# Nanobody mutations at a strand and helix of Spt4

The target is Spt4, a transcription elongation factor from the archaeal family Thermococcaceae.

Target sequence: MAKERACRHCHYITTEDRCPVCGSRDLSDDWFDLVIVLDVESRIAKKLRESIPEAAKVPGKYAIRVR

Starting nanobody (VHH): QVQLVESGGGLVQPGGSLRLSCAASGFPDNNYDMTWVRQAPGKGPEWIAVIDDDGNILRTDSTKGRFTISRDNAKNTLYLQMTSLKPEDTALYYCAKADLEGLRPYAEYRGPGTQVTVSS

Here is the predicted structure of the unmutated complex.
Amino acid sequence: MAKERACRHCHYITTEDRCPVCGSRDLSDDWFDLVIVLDVESRIAKKLRESIPEAAKVPGKYAIRVR
Amino acid sequence: QVQLVESGGGLVQPGGSLRLSCAASGFPDNNYDMTWVRQAPGKGPEWIAVIDDDGNILRTDSTKGRFTISRDNAKNTLYLQMTSLKPEDTALYYCAKADLEGLRPYAEYRGPGTQVTVSS
């Protein structure tokens, strides 16, 4: 099973070797608290961007905390 | 007036599954966020997940993906599907309207809750 890692830049969660959203290879398997974004203009997506400005620009899974 | 009523709790063995339901009434529309919260004996409340009217989800890591929040707007019903239950999941589970401050939900109009007991 491929391990889910979070991008340290935009917090997008992926099993790929590179973040498909921002292209970064700086991925961590030490992440906490999941956000599932279906609509990037939703209240939840907007709140996530207030904390992590690079997050929730596309639908997908995001981590609130990435170490 | 606004009412939230939980159901589906009970006694279950470790490894078991339960589906909790929360029937909502009295809200003028579906344009609000809902949350499930649990409170174990002697502990403070612990929020589990938030879902909005479009199905976007915010979930804590504490349940390790074993619990799935969902919502049926046509029935005004919120669900929590619980699997792989452990004794540490023993708690009163209640639903509430969520108001987000940052990424932290604050409960409003909570229900009385439904007890989940996982016996070892």

The site on Spt4 comprises a strand from L34 to V37, I64 on another strand, and the helical residues R43, I44, A45, K47 and L48. Loops contribute W31 to D33, L38, D39, E41 and S42. Both chains are numbered sequentially, without an antibody numbering scheme.

All structures and binding outcomes here are computed, and none rests on an experimental measurement. Each mutant is made from and compared with the baseline, the best design up to that point.

## L100→W

Binder L100, in CDR3, rests against target K47. With tryptophan, predicted binding is essentially unchanged, and the baseline keeps leucine. The larger ring reaches target I44 as well as K47, but the extra contact brings no evident benefit.

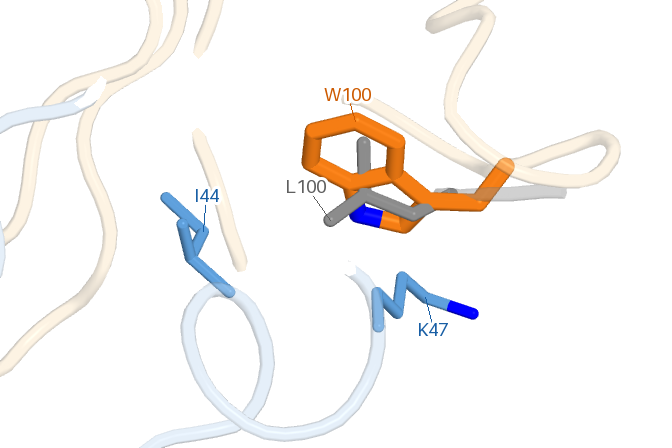
L100→W beside target I44 and K47, with the old side chain gray, the new one orange and target residues blue. Each close-up shows one of several predicted models, with close polar atoms joined by dashes; the discussion ignores those that don't recur across predictions.

## N56→T

In CDR2, N56 hydrogen-bonds to target S42 and the backbone of L38 and D39, and touches L38 and I44. The threonine mutant is predicted to bind better and becomes the baseline.

T56 keeps the L38 backbone bond and the I44 contact. Nearby, binder D52 gains a hydrogen bond to target S42 and binder L58 reaches I44, while binder I57 loses its packing against I36. The compact, branched threonine may let its neighbours settle more favorably.

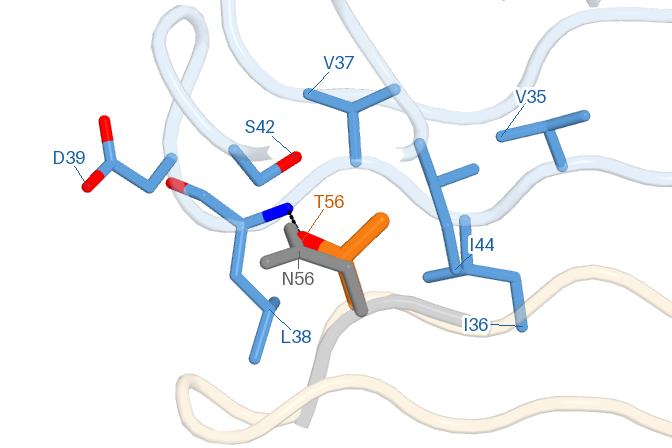
N56→T with target V35 to D39, S42 and I44.

## D54→H

D54 of CDR2 lies against target D39, bringing two negative charges together. Predicted affinity is higher with histidine, which is carried forward. H54 still touches D39, and binder D52 gains a hydrogen bond to the target I44 backbone. Relief of charge repulsion is the likely reason.

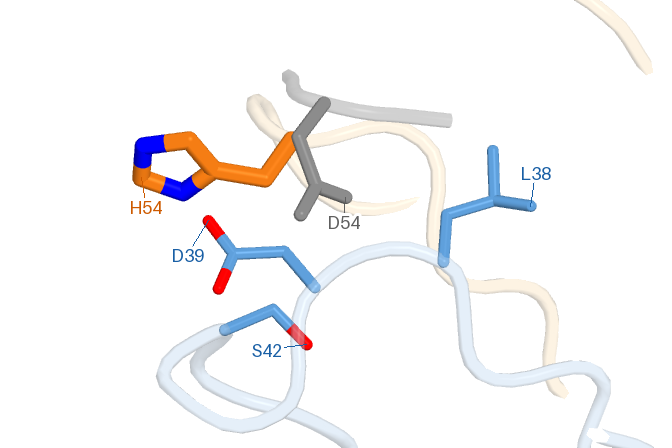
D54→H near target L38, D39 and S42.

## P28→T

P28, in CDR1, makes no consistent contact with Spt4. The mutation leaves predicted binding about the same and is not kept. Threonine makes no lasting contact either, as suits a position outside the interface.

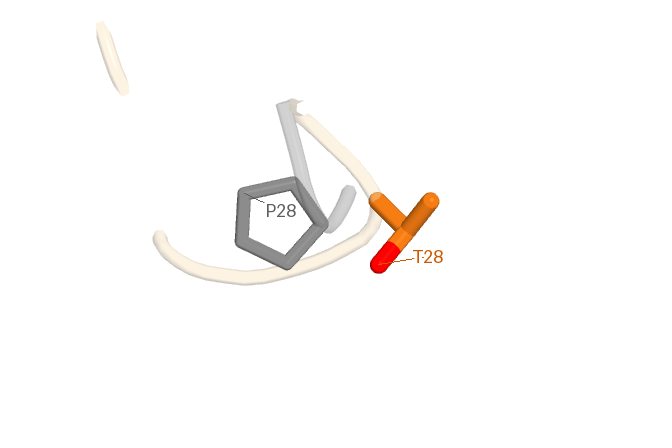
P28→T, with no target residue close enough to show.

## I51→L/R59→V/G102→N

In CDR2, I51 grazes target I44, while R59 lies against target L34 and shares a backbone hydrogen bond with it. G102 in CDR3 only brushes target K47. This mutant is predicted to bind worse, so the baseline stands.

V59 keeps the backbone bond but loses the packing, and neither L51 nor N102 holds a contact. Binder L103 leaves target K47 and L48, and binder L58 shifts from I44 to V35. New contacts from binder D53 to target R43 and binder K64 to target W31 apparently do not compensate. Lost packing may explain the result, but no single mutation can be blamed.

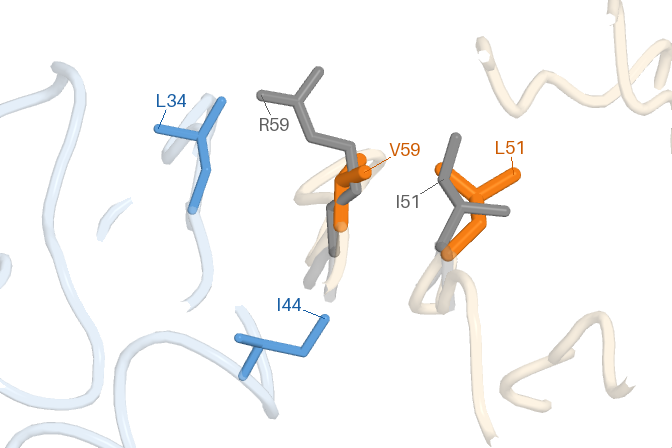
R59→V and I51→L with target L34 and I44.

## D52→M

D52 in CDR2 hydrogen-bonds to target S42 and the backbone of R43 and I44, and also touches I44. Predicted affinity is far lower with methionine, and aspartate stays. The mutant cannot be placed reliably on the target. A small carboxylate suits the exposed backbone NH groups at the start of a helix, and methionine probably cannot replace those bonds.

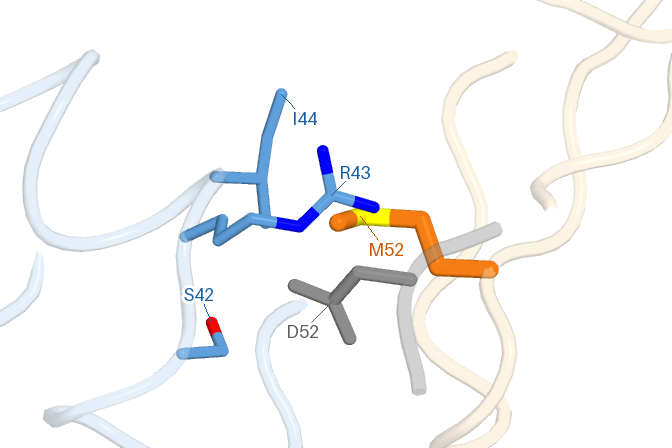
D52→M beside target S42, R43 and I44.

## D52→T

Threonine replaces the same binder aspartate, with its bonds to target S42, R43 and I44. Predicted binding is greatly reduced, and the baseline is retained. Again, no dependable binding arrangement emerges. Polarity alone seems insufficient, which suggests that the position needs aspartate's charge and geometry.

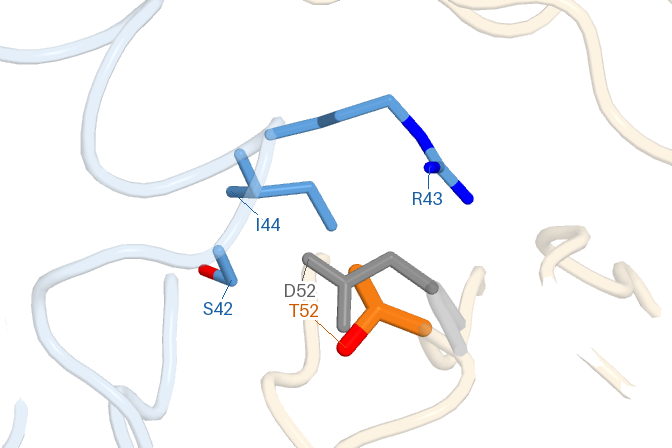
D52→T beside target S42, R43 and I44.

## D99→T

D99 in CDR3 has no stable target contact. The mutant is predicted to bind better, and T99 joins the baseline. Threonine does not engage Spt4 either, so the contacts do not explain the gain.

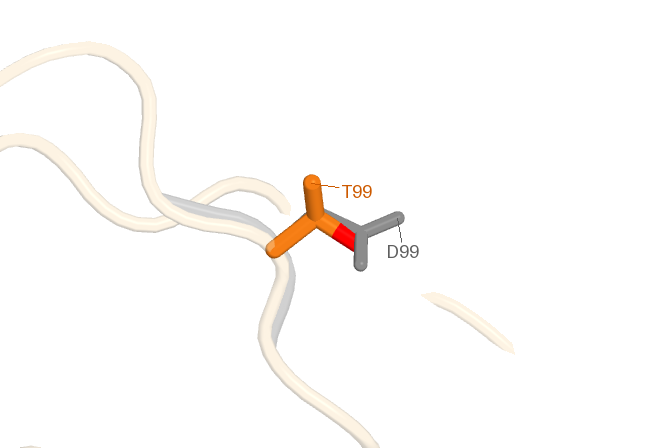
D99→T, with no target residue near enough to draw.

## D33→S

Binder D33, in CDR1, sits against target R43 and forms a salt bridge with it. Serine lowers predicted affinity and is not adopted. S33 only skims R43, although binder N31 and D52 gain contacts with that arginine. The missing charge pair probably outweighs these additions.

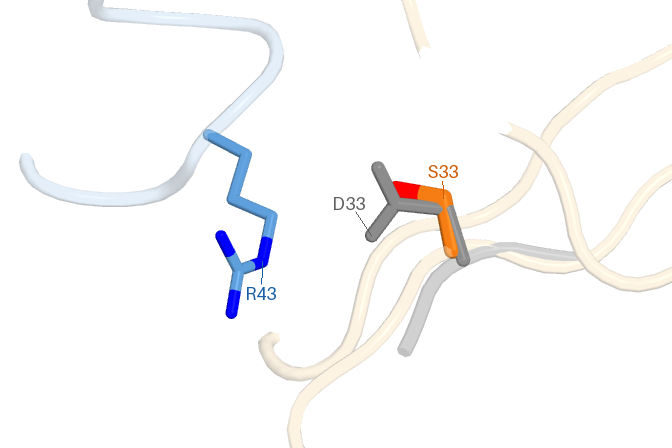
Binder D33→S next to target R43.

## T56→L/R59→Q/G102→W

Binder T56 touches target V37 and I44 and hydrogen-bonds to S42 and the L38 backbone. Binder R59 pairs with target L34, and G102 lightly touches target K47. The triple mutant is predicted to bind far worse and is set aside.

Its position on Spt4 is too uncertain to assign contacts. Leucine lacks threonine's hydrogen-bonding hydroxyl, and tryptophan might crowd CDR3, but the three effects cannot be separated.

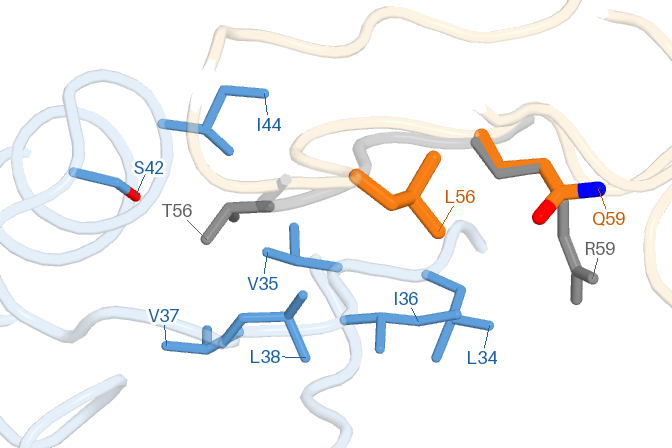
T56→L and R59→Q, laid onto the earlier design's pose, with target L34 to L38, S42 and I44.

## I51→W/H54→K/L103→V

Binder I51 has marginal contact with target I44, and H54 touches target D39 and S42. In CDR3, L103 sits against target K47, L48 and I64. Predicted binding is improved, and all three mutations enter the baseline.

K54 keeps histidine's contacts and adds target E41, V103 keeps leucine's partners, and W51 makes no persistent contact. Binder N31 and D53 gain hydrogen bonds to target R43, while binder L58 leaves I44. A positive lysine beside two acidic residues is a plausible contributor, though this mutant does not isolate it.

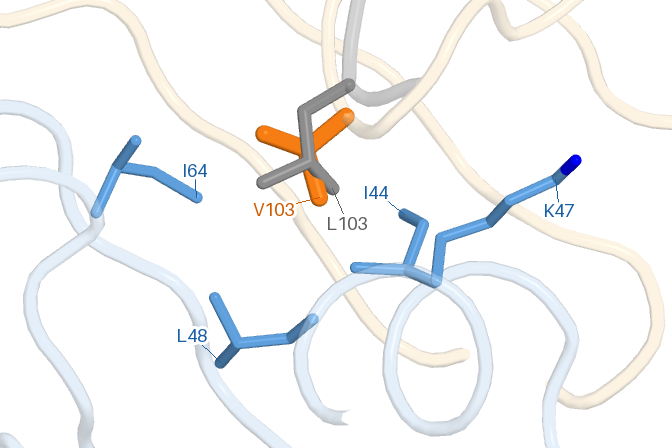
L103→V among target I44, K47, L48 and I64.

## D53→F

D53 in CDR2 engages target R43 through a salt bridge, packing and a hydrogen bond to its backbone. Predicted affinity falls sharply with phenylalanine, so aspartate remains. The ring still touches R43 but makes neither polar interaction, which likely accounts for the drop. Binder K54 also loses target E41, while T56 gains a bond to the target D39 backbone.

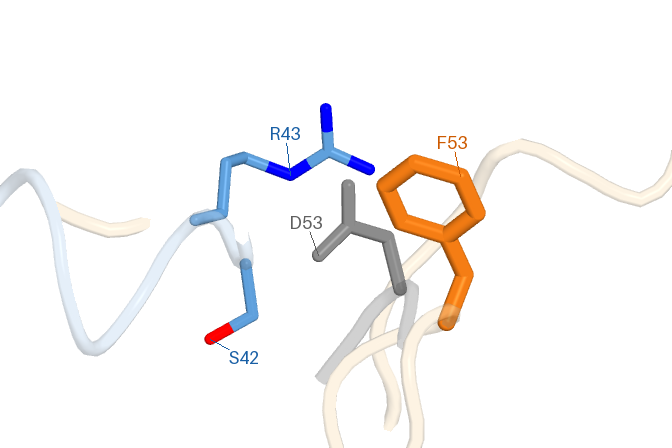
D53→F beside target S42 and R43.

## R59→G

Binder R59 both packs against target L34 and bonds to it backbone to backbone. The glycine mutant is predicted to bind much worse and is not kept. The hydrogen bond survives but the packing disappears, as it does with valine. That loss may matter, and glycine's flexibility may further loosen the paired strand.

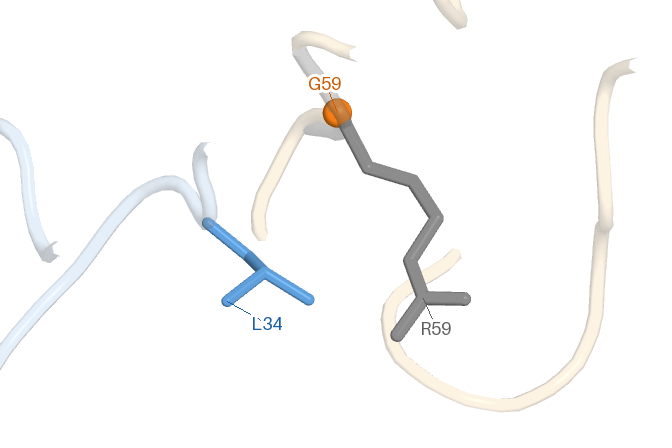
R59→G opposite target L34.

## N31→D/K54→H/V103→L

N31 in CDR1 hydrogen-bonds to target R43. Binder K54 touches target D39, E41 and S42, and V103 meets target K47, L48 and I64. Together the mutations reduce predicted binding, leaving the baseline in place.

D31 forms a salt bridge with R43, but binder L100 loses its contact with that arginine. H54 does not reach E41, and L103 keeps valine's partners. The reversals at 54 and 103 may undo part of the earlier gain, while the effect of D31 alone is unknown.

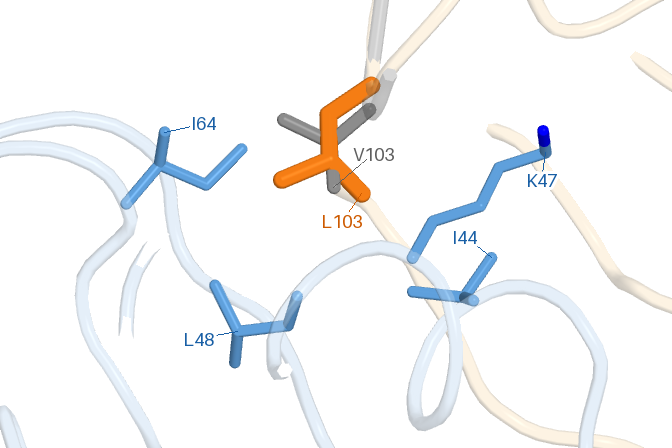
V103→L among target I44, K47, L48 and I64.

## V103→F

Binder V103 covers the patch formed by target K47, L48 and I64. Predicted affinity is about the same with phenylalanine, and valine is retained. F103 touches the same residues, while binder L100 moves from target R43 to I44 and binder K54 loses E41. The patch appears to accept a larger hydrophobic group without rewarding it.

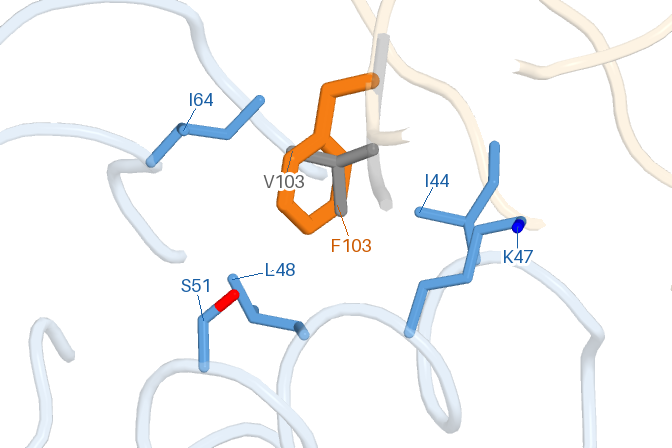
V103→F with target I44, K47, L48, S51 and I64.

## I57→Y

I57 in CDR2 shares a backbone hydrogen bond with target I36. Tyrosine greatly reduces predicted binding and is not carried forward. Y57 keeps the bond and even adds packing against I36, so the contacts do not account for the loss. One possibility is that β-branched isoleucine better supports the local strand shape.

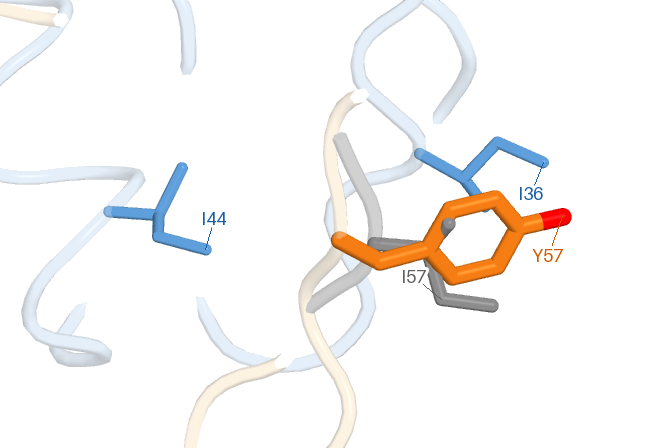
I57→Y near target I36 and I44.

## D33→Y

Here tyrosine replaces binder D33, which lies against target R43 in a salt bridge. Predicted affinity is far lower, and the baseline keeps aspartate. No reliable complex is obtained. Like serine, tyrosine removes the charge, and its bulk may additionally obstruct the approach to R43.

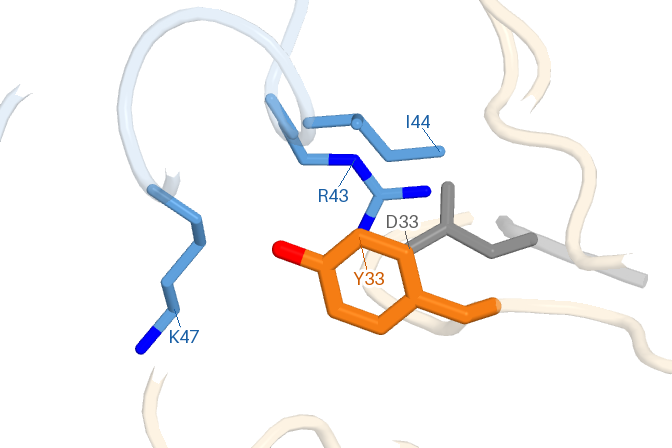
Binder D33→Y with target R43, I44 and K47.

## The best design and what Spt4 asks of a binder

The best design carries I51→W/D54→K/N56→T/D99→T/L103→V. It is predicted to bind far better than the starting nanobody, and its interface is modelled with moderate confidence.

Final sequence: QVQLVESGGGLVQPGGSLRLSCAASGFPDNNYDMTWVRQAPGKGPEWIAVWDDKGTILRTDSTKGRFTISRDNAKNTLYLQMTSLKPEDTALYYCAKATLEGVRPYAEYRGPGTQVTVSS

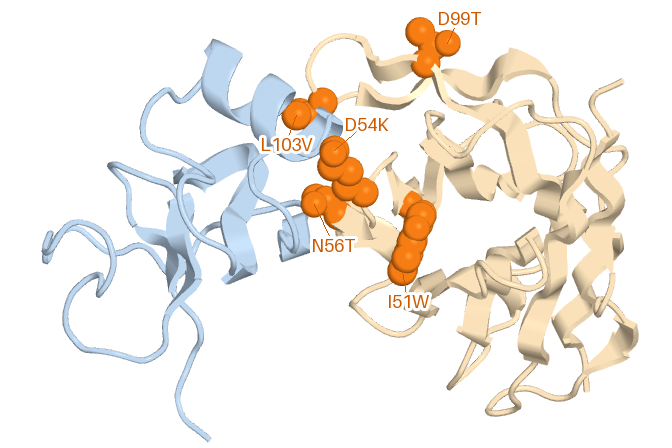
The final complex, with the target pale blue, the binder pale orange and side chains that differ from the start as orange spheres.

The predictions favor an acidic cluster at the start of the target helix. Binder D33 and D53 form salt bridges with target R43, while D52 bonds to target S42 and the helix backbone. Every replacement tried at these aspartates lowers predicted affinity. At binder position 54, beside target D39 and E41, the preference reverses: histidine is favored over aspartate, and the best design has lysine.

Along the target strand, the favored binder has a compact threonine at 56 and keeps I57 and R59, whose backbones pair with target I36 and L34. A hydrophobic residue at binder 103 covers target K47, L48 and I64, with no predicted gain from extra bulk there or at 100. Threonine is preferred to aspartate at 99 for reasons the contacts do not reveal.

The predictions argue against disturbing the binder's acidic cluster, placing a negative charge at 54, or using tyrosine at 57 or glycine at 59, even though the backbone pairing survives both.